# Nanobody design against a Eubacteriales pentapeptide repeat-containing protein

The site on this pentapeptide repeat-containing protein from Eubacteriales mixes hydrophobic side chains with acidic ones, across a helix and nearby strands and loops. A binder must cover the nonpolar patches without stranding carboxylates away from water or polar partners. All structures and outcomes here came from prediction, and real binding may differ.

Target sequence: MIKKIKIQKPKMPINFKECNDAITEILDNEKLEEVIVKDDKIEGIENLCVTLNSCIFSNVIFEYCDFIKIDMTDVIFENCDLSNINFSYSSLYRVEFINCKLTGCNFNDSTLKSVTFKNYLNLIIVFHFLSLGKLQS

Starting nanobody: QVQLQESGGGLVQAGGSLRLSCAASGSIGRIYRMGWYRQAPGKLRELVAAITYYGFLIYADSVKGRFTISRDNAKNTVYLQMNSLKAEDTAVYYCNAMELEGKSLQNYWGQGTQVTVSS

Here is the predicted structure of the unmutated complex.
């Protein structure tokens, strides 16, 4: 009877700015906010503590990237290649991975809350119970 | 291949100042971002300060108001003025340069210089 865990979906703004140079934005601000990145390749990101807030990545390839301590809130990855990405010590809240390649990803010491993985052949929902209750500590 | 030549560092009393500098050579692309990271024993390397080619500044909260980063683009040289030093600033400081070539980012690191703040 207690089978359903309530999973919140990403909350998205009405308008997104299309971001044509995500690497430079990340280098300048260590943050992307309210943007969509399409049909792009991002290579060599490391040693940055990146924050993603209300972002959509569609058909993006991440190569040789390291996202240790990334902070994501309200993010959708769609048709992205995220193979071998290190997400250690990260915080993910209301994040969806739709038809993404995630082979070899590392989520050690991360907090995942309302994170969904979907497959276009069948809807496959994988609940990661790495959600640490946000307590008053 | 980018090579980084660091100078500065050393032992200083709390409340004192140090100035670090780092020059990059051998780049074939644009060195878009230069900065300093630090690592204390048993901790992950953390950003201290960075400055991009167009002058965007990034500081760790713990150093804001005390440290000032600046850059000479013509010389590909970055400077870190460290004032009001505290014991918790004790760490090995590494110069970092991020070379952007097309859509590919390459990180380069100096050998590190010890900064020790005594009380």
């Amino acid at each position: 009877m207690i089978k359903k865990i309530k999973i919140q979906k990403p909350k998205m703004p009405i308008n997104f700015k299309e971001c044509n140079d995500a690497i430079t934005e990340i280098l300048d601000n260590e943050k992307l906010e309210e943007v969509i990145v399409k049909d792009d390749k991002i290579e060599g990101i490391e040693n940055l503590c990146v924050t993603l807030n209300s972002c959509i990545f569609s058909n993006v390839i991440f190569e040789y990237c390291d996202f240790i301590k990334i902070d994501m809130t309200d993010v959708i990855f769609e048709n992205c290649d995220l193979s071998n990405i290190n997400f250690s010590y990260s915080s993910l809240y209301r994040v969806e991975f739709i038809n993404c390649k995630l082979t070899g990803c590392n989520f050690n010491d991360s907090t995942l809350k309302s994170v969904t993985f979907k497959n276009y052949l069948n809807l496959i929902i994988v609940f990661h119970f790495l959600s640490l209750g946000k307590l008053q500590s | 291949q980018v090579q980084l030549q660091e100078s500065g560092g050393g032992l200083v009393q709390a409340g004192g100042s140090l100035r670090l500098s780092c020059a990059a050579s051998g780049s074939i692309g644009r060195i878009y971002r230069m900065g300093w990271y630090r690592q204390a024993p048993g901790k992950l390397r953390e950003l201290v300060a960075a400055i991009t080619y167009y002058g965007f500044l990034i500081y760790a909260d713990s150093v804001k108001g005390r440290f000032t980063i600046s850059r000479d683009n013509a010389k590909n040289t970055v400077y870190l003025q460290m004032n009001s030093l505290k014991a918790e600033d004790t760490a090995v400081y590494y110069c970092n340069a991020m070379e952007l070539e097309g859509k590919s980012l390459q990180n380069y690191w100096g050998q590190g210089t010890q900064v020790t703040v005594s009380s």

Residues are numbered sequentially along each chain, without an antibody scheme. Each variant was made from, and compared with, the current lead, initially the starting nanobody. All changes were in the binder.

## 1. K103R+N107S

In CDR3, Lys103 formed a salt bridge with target Asp40, and Asn107 lay against target Glu46. The pair was predicted to be severely damaging, leaving no reliable binding mode. Arginine keeps the charge, so its broader tip or the shorter serine may have mattered.

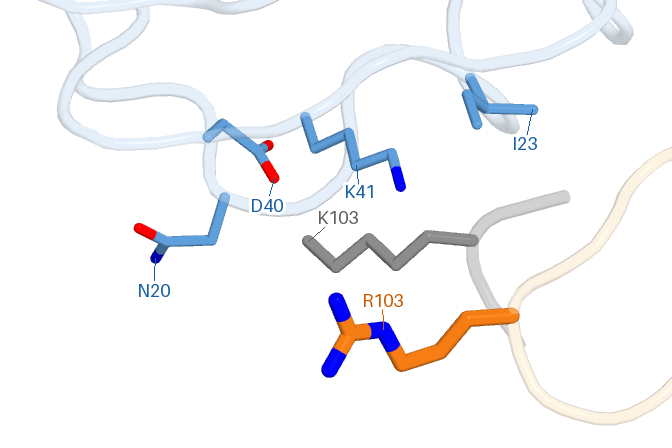
K103R overlaid on the lead's pose near target Ile23 and Asp40, with the old side chain gray, the new one orange and target residues blue. Only one of the repeated predictions is pictured each time, with dashes for its possible hydrogen bonds; only those that persist from model to model count as bonds in the text.

## 2. L100I+S104R

Leu100 in CDR3 only grazed the target's Ile23 and Thr24, while Ser104 touched its Glu43. This variant came out ahead in the prediction and became the current lead. Ile100 rested against target Ile23, Thr24 and Leu27, and Arg104 stayed against Glu43 without a salt bridge. The binder's Met98 also reached Leu27, and its Leu105 reached Ile23. Closer hydrophobic packing along the helix may explain the gain, though neither change was tested alone.

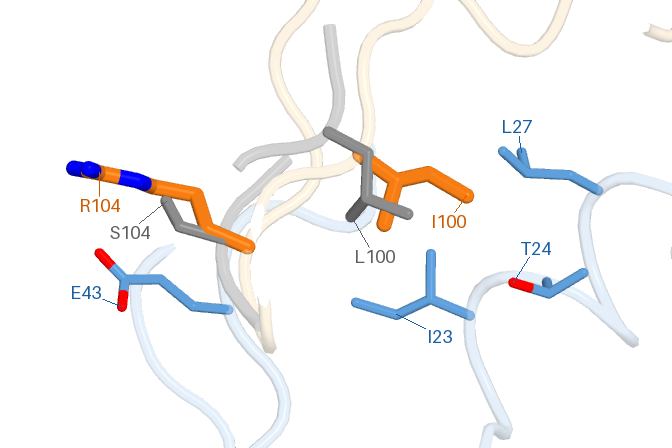
L100I+S104R beside target Ile23, Thr24, Leu27 and Glu43.

## 3. M98K+K103R

Met98 in CDR3 covered the target's Leu27 and Leu48. Lys103 paired with target Asp40 and made a backbone hydrogen bond with Glu43. The variant fell far behind in the prediction, with no dependable placement. A charge between leucines was probably costly, although K103R had already featured in one collapse.

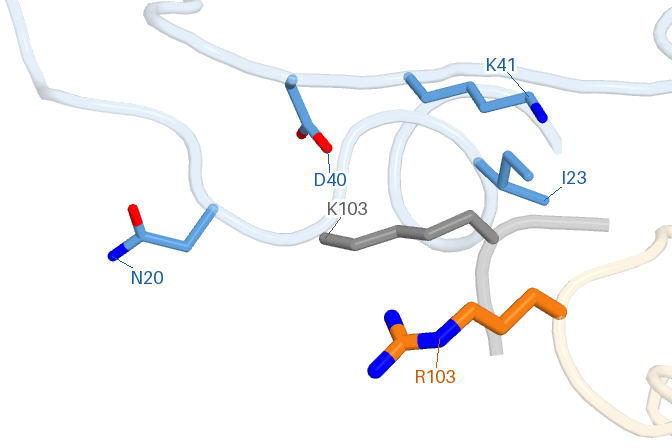
K103R overlaid on the lead's pose near target Asn20, Asp40 and Lys41.

## 4. F56W+I58V

In CDR2, Phe56 leaned on target Asp28, and Ile58 now just brushed Leu27 and Asp28. Together the changes were predicted to be highly damaging, and the complex became uncertain. The larger indole may have been hard to accommodate, but valine's part is unknown.

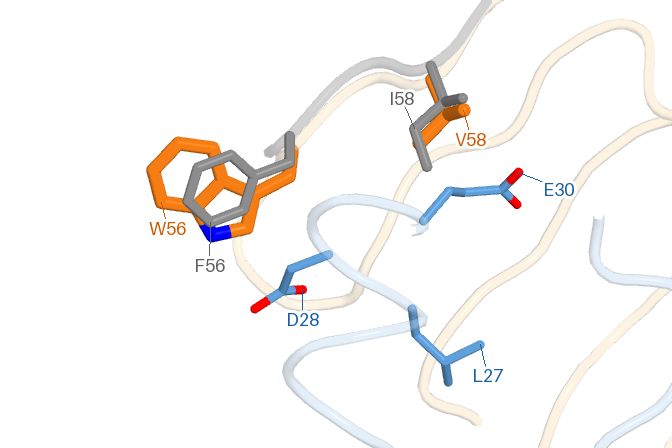
F56W+I58V near target Leu27, Asp28 and Glu30.

## 5. F56Y+I58T

Here the same residues, beside target Asp28, both became hydroxyl-bearing. The variant came out behind in the prediction. Tyr56 kept Asp28 and hydrogen-bonded to the backbone of target Asn29, while Thr58 bonded to Glu30. However, the binder's Arg33 lost its hydrogen bond to target Leu27, Met98 left that leucine, and framework Leu44 left target Tyr89. The new polar bonds apparently did not repay those losses.

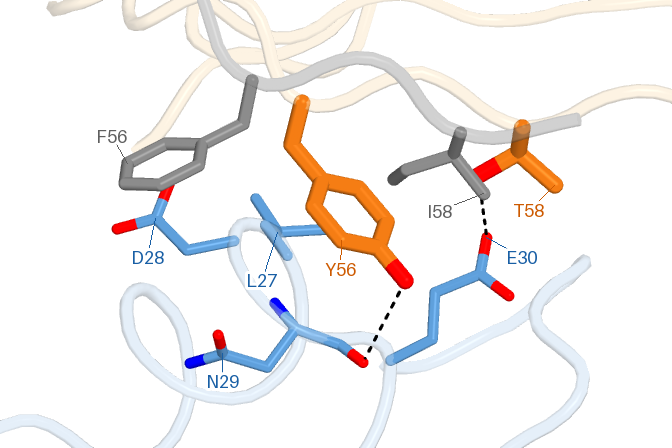
F56Y+I58T beside target Asp28, Asn29 and Glu30.

## 6. R33V+L105K

Arg33 in CDR1 formed a salt bridge with target Glu30 and a hydrogen bond to the Leu27 backbone. Leu105 in CDR3 nestled among target Ile23, Leu27, Gly44 and Ile45, with a backbone bond to Glu43. The predicted damage was large, and no credible complex emerged. Valine cannot make arginine's polar bonds, and lysine brought charge to a nonpolar patch; either might have sufficed.

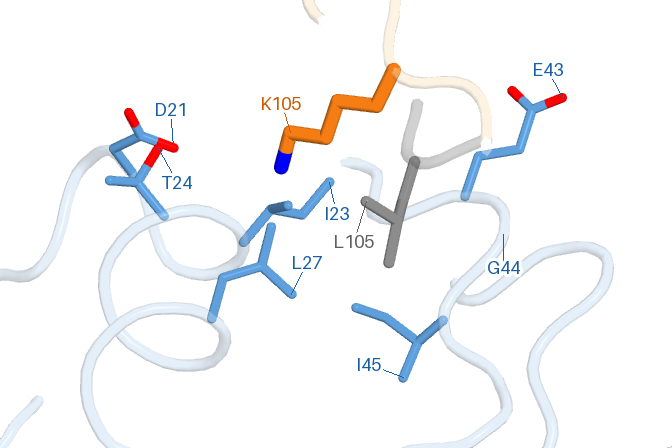
L105K overlaid on the lead's pose near target Ile23, Leu27 and Ile45.

## 7. R33H+R104Y

Arg33 linked the target's Leu27 and Glu30, and Arg104 lay along its Glu43. Replacing both put the variant far behind in the prediction, without a settled pose. Histidine, shorter and mostly neutral, probably could not sustain the salt bridge, and tyrosine removed another positive charge from an acidic neighborhood.

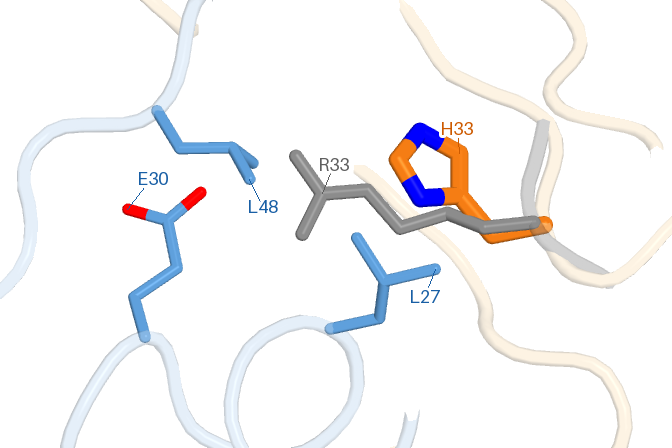
R33H overlaid on the lead's pose near target Leu27 and Glu30.

## 8. M98E+N107D

Met98 contacted the target's Leu27 and Leu48, whereas Asn107 now only skimmed its Gly44, Glu46 and Asn47. The two acids were predicted to be very damaging, and the binder could not be placed reliably. Burying a carboxylate against leucines and repelling Glu46 are both plausible costs.

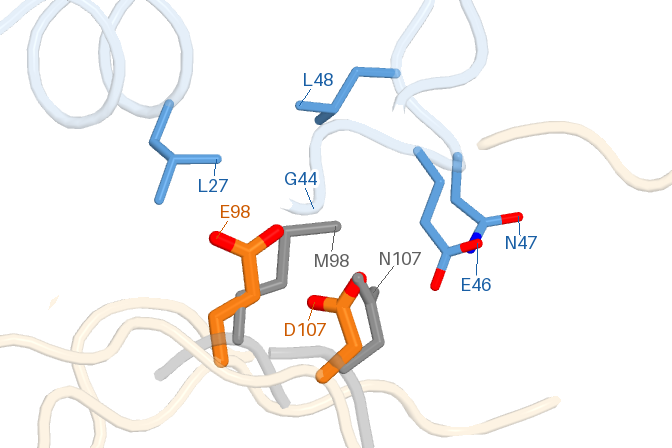
M98E+N107D overlaid on the lead's pose near target Leu27, Glu46 and Leu48.

## 9. I58L+I100V

Ile58 had only marginal contact with target Leu27 and Asp28, while Ile100 touched Ile23, Thr24 and Leu27. The pair was predicted to be advantageous and was carried forward as the current lead. Leu58 settled against target Asp28 and Asn29, Val100 kept only Ile23, and the binder's Thr52 gained a hydrogen bond to Asp28. The smaller valine and differently branched leucine may together have let CDR2 sit better on the helix.

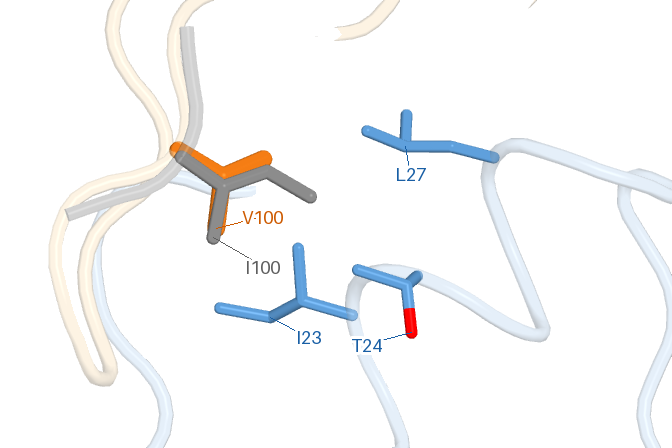
I100V beside target Ile23, Thr24 and Leu27.

## 10. F56L+L105W

Phe56 rested on target Asp28, and Leu105 occupied the patch around target Ile23, Leu27 and Ile45. This variant came out far behind in the prediction, lacking a trustworthy pose. Tryptophan was possibly too large for the patch, though the leucine's effect was not separated.

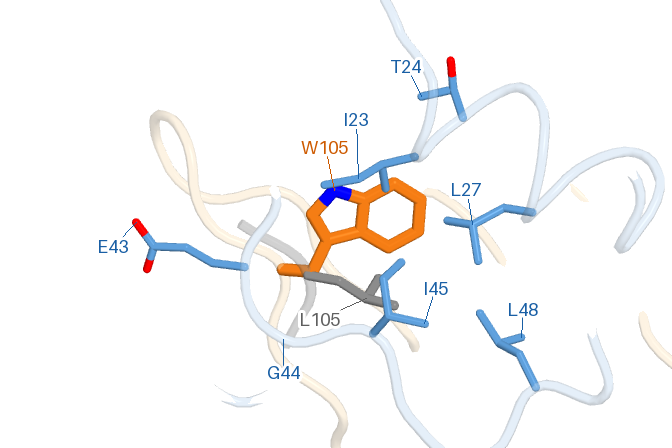
L105W overlaid on the lead's pose near target Ile23, Leu27 and Ile45.

## 11. L58T+V100L

Leu58 contacted the target's Asp28 and Asn29, and Val100 its Ile23. The combination was predicted to be severely damaging, with the binding mode left unresolved. Each new residue had appeared in an earlier design that held its pose, so the contacts do not readily explain this.

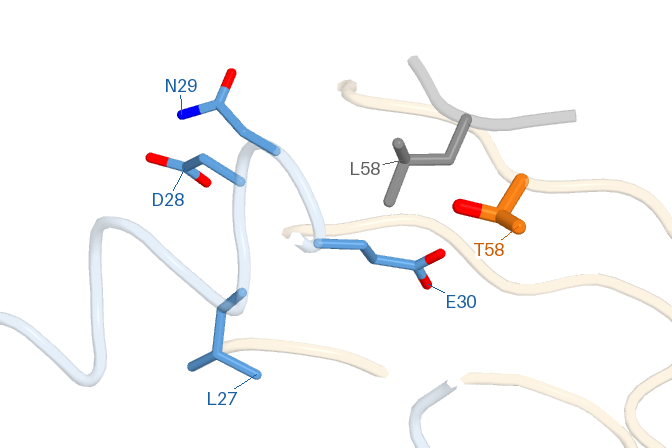
L58T near target Asp28, Asn29 and Glu30.

## 12. T52H+N107K

Thr52 in CDR2 hydrogen-bonded to target Asp28, and Asn107 sat loosely by target Glu46 and Asn47. The prediction placed the variant far behind and offered no convincing complex. Histidine may have disrupted the bond to Asp28. Lysine's charge should suit Glu46, but any benefit was not apparent.

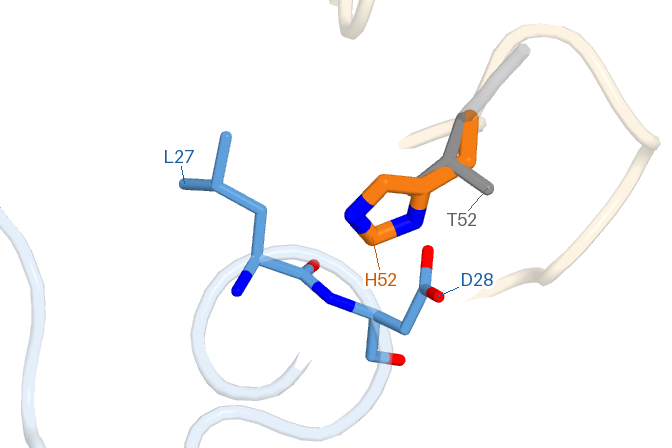
T52H overlaid on the lead's pose near target Leu27 and Asp28.

## 13. Y32S+L105Y

Tyr32 in CDR1 spanned the target's Thr24, Leu27 and Asp28, hydrogen-bonding to the last. Leu105 lay between the target's helix and its Gly44 and Ile45. Heavy damage was predicted, and the docking became unreliable. Serine likely left the helix uncovered, while tyrosine may have crowded the leucine's place.

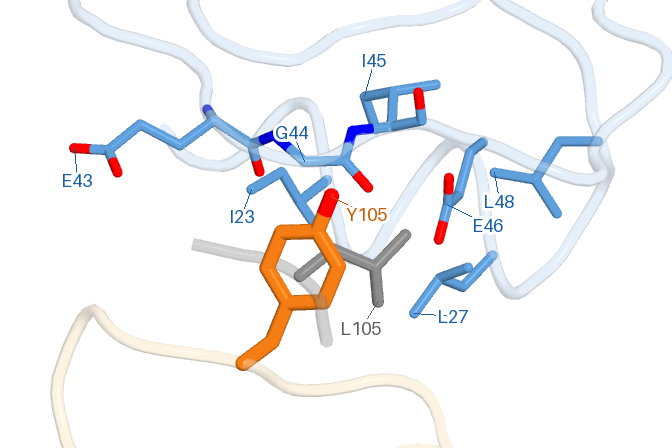
L105Y overlaid on the lead's pose near target Ile23, Leu27 and Gly44.

## 14. R33K+F56V

Arg33 engaged target Glu30 and the Leu27 backbone, and Phe56 covered target Asp28. The variant finished far behind in the prediction, with no well-defined pose. Lysine retains the charge but may lack the reach and spread of hydrogen-bond donors to serve both partners. Valine's share was not isolated.

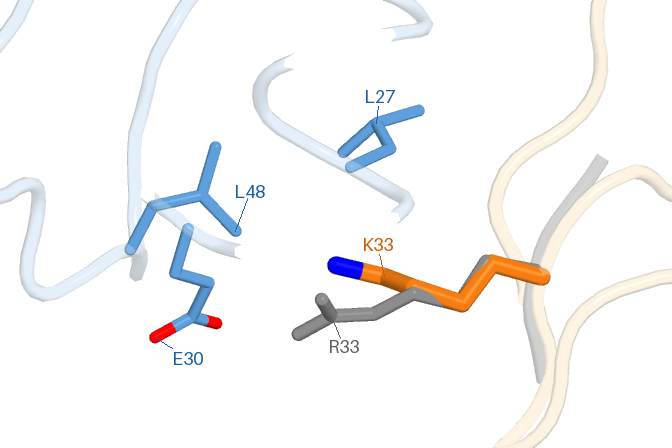
R33K overlaid on the lead's pose near target Leu27 and Glu30.

## 15. F56V+L105V

Phe56 touched target Asp28, and Leu105 touched target Ile23, Leu27, Gly44 and Ile45. The pair was predicted to be tolerated, about level with the current lead, which was retained. Val56 still met Asp28. Val105 kept Ile23, Gly44 and the backbone bond to Glu43, and the binder's Lys103 gained contact with target Lys41. Smaller aliphatic residues thus seemed adequate here, which points suspicion at R33K in variant 14.

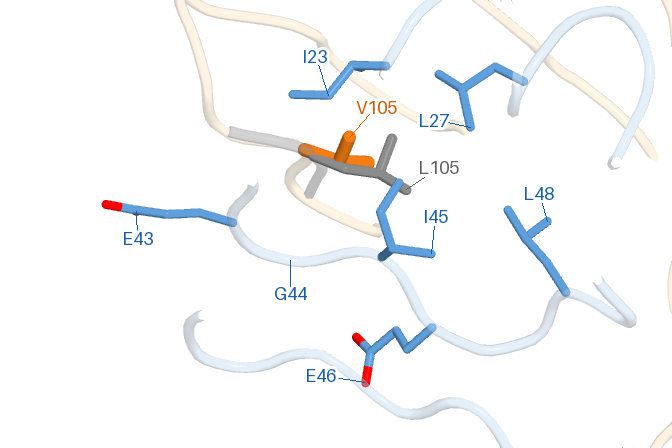
L105V beside target Ile23, Glu43 and Gly44.

## 16. M98Y+L105Y

Met98 and Leu105 shared target Leu27, with Leu48 and Ile23 among their other target neighbors. Introducing tyrosine at both was predicted to be highly damaging, and no secure pose remained. Rigid rings with polar tips probably fitted this patch poorly.

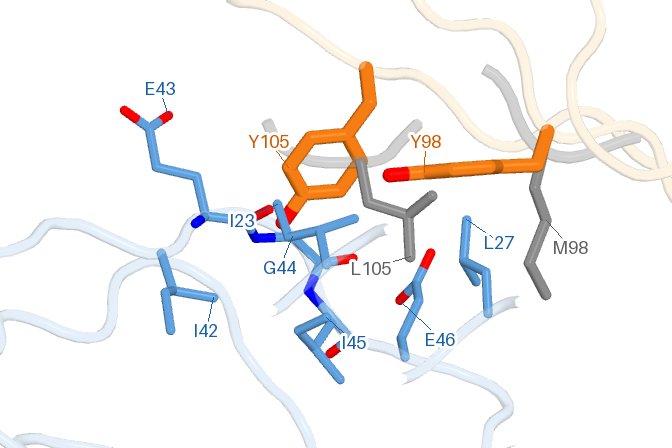
M98Y+L105Y overlaid on the lead's pose near target Ile23, Leu27 and Ile45.

## 17. T52R+K103N

Thr52 hydrogen-bonded to target Asp28, and Lys103 formed the salt bridge with target Asp40. The variant came out behind in the prediction. Arg52 made a salt bridge with Asp28. Asn103 hydrogen-bonded to Asp40 and to the backbone of target Asn20, Ala22 and Ile23. Meanwhile the binder's Arg33 lost its salt bridge with Glu30, Leu58 left Asn29, and Leu105 left Leu27. These losses, along with the Asp40 salt bridge, may have outweighed the new bonds.

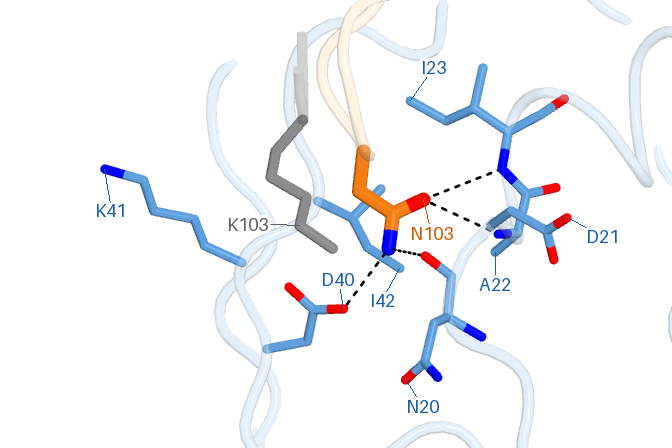
K103N beside target Asn20, Ala22, Ile23 and Asp40.

## The final design and what the predictions favor

Variant 9 was the best overall, differing from the start by I58L+L100V+S104R. It came out far ahead of the starting nanobody in the prediction, although confidence in its interface was only moderate.

Final nanobody: QVQLQESGGGLVQAGGSLRLSCAASGSIGRIYRMGWYRQAPGKLRELVAAITYYGFLLYADSVKGRFTISRDNAKNTVYLQMNSLKAEDTAVYYCNAMEVEGKRLQNYWGQGTQVTVSS

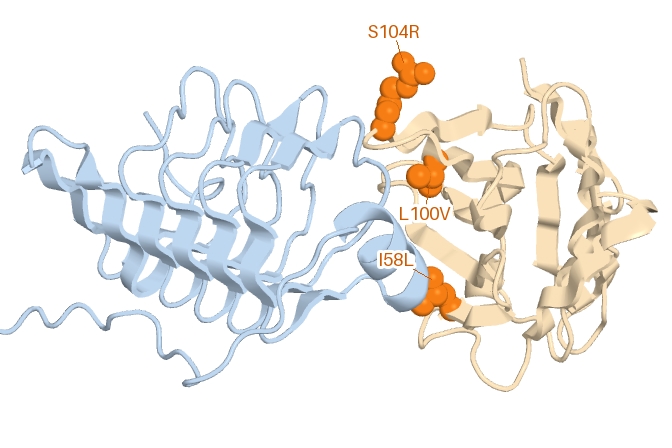
The final complex, with the target pale blue, the binder pale orange and side chains that differ from the start as orange spheres.

Because changes came in pairs, preferences at single positions remain inferences. The predictions favored uncharged, non-aromatic side chains over the target's Ile23, Leu27, Ile45 and Leu48: the binder's Met98, Val100, and leucine or valine at 105. Around target Asp28 they favored Tyr32 and Thr52 as hydrogen-bond donors, flanked by Leu58 and phenylalanine or valine at 56.

They also favored keeping Arg33 for target Glu30 and the Leu27 backbone, Lys103 for Asp40, and Arg104 beside Glu43, whose backbone bonded to CDR3. Framework Tyr37 and Trp109 met target Asn47, and framework Leu44 met Tyr89, but these were never varied.

The predictions argued against charges or aromatic rings at binder positions 98 and 105, and against assuming that lysine and arginine are interchangeable. Every variant that replaced Asn107 also fared badly, despite its light contact. New polar bonds were not favored when the existing hold on the target's Leu27 or Glu30 loosened in exchange.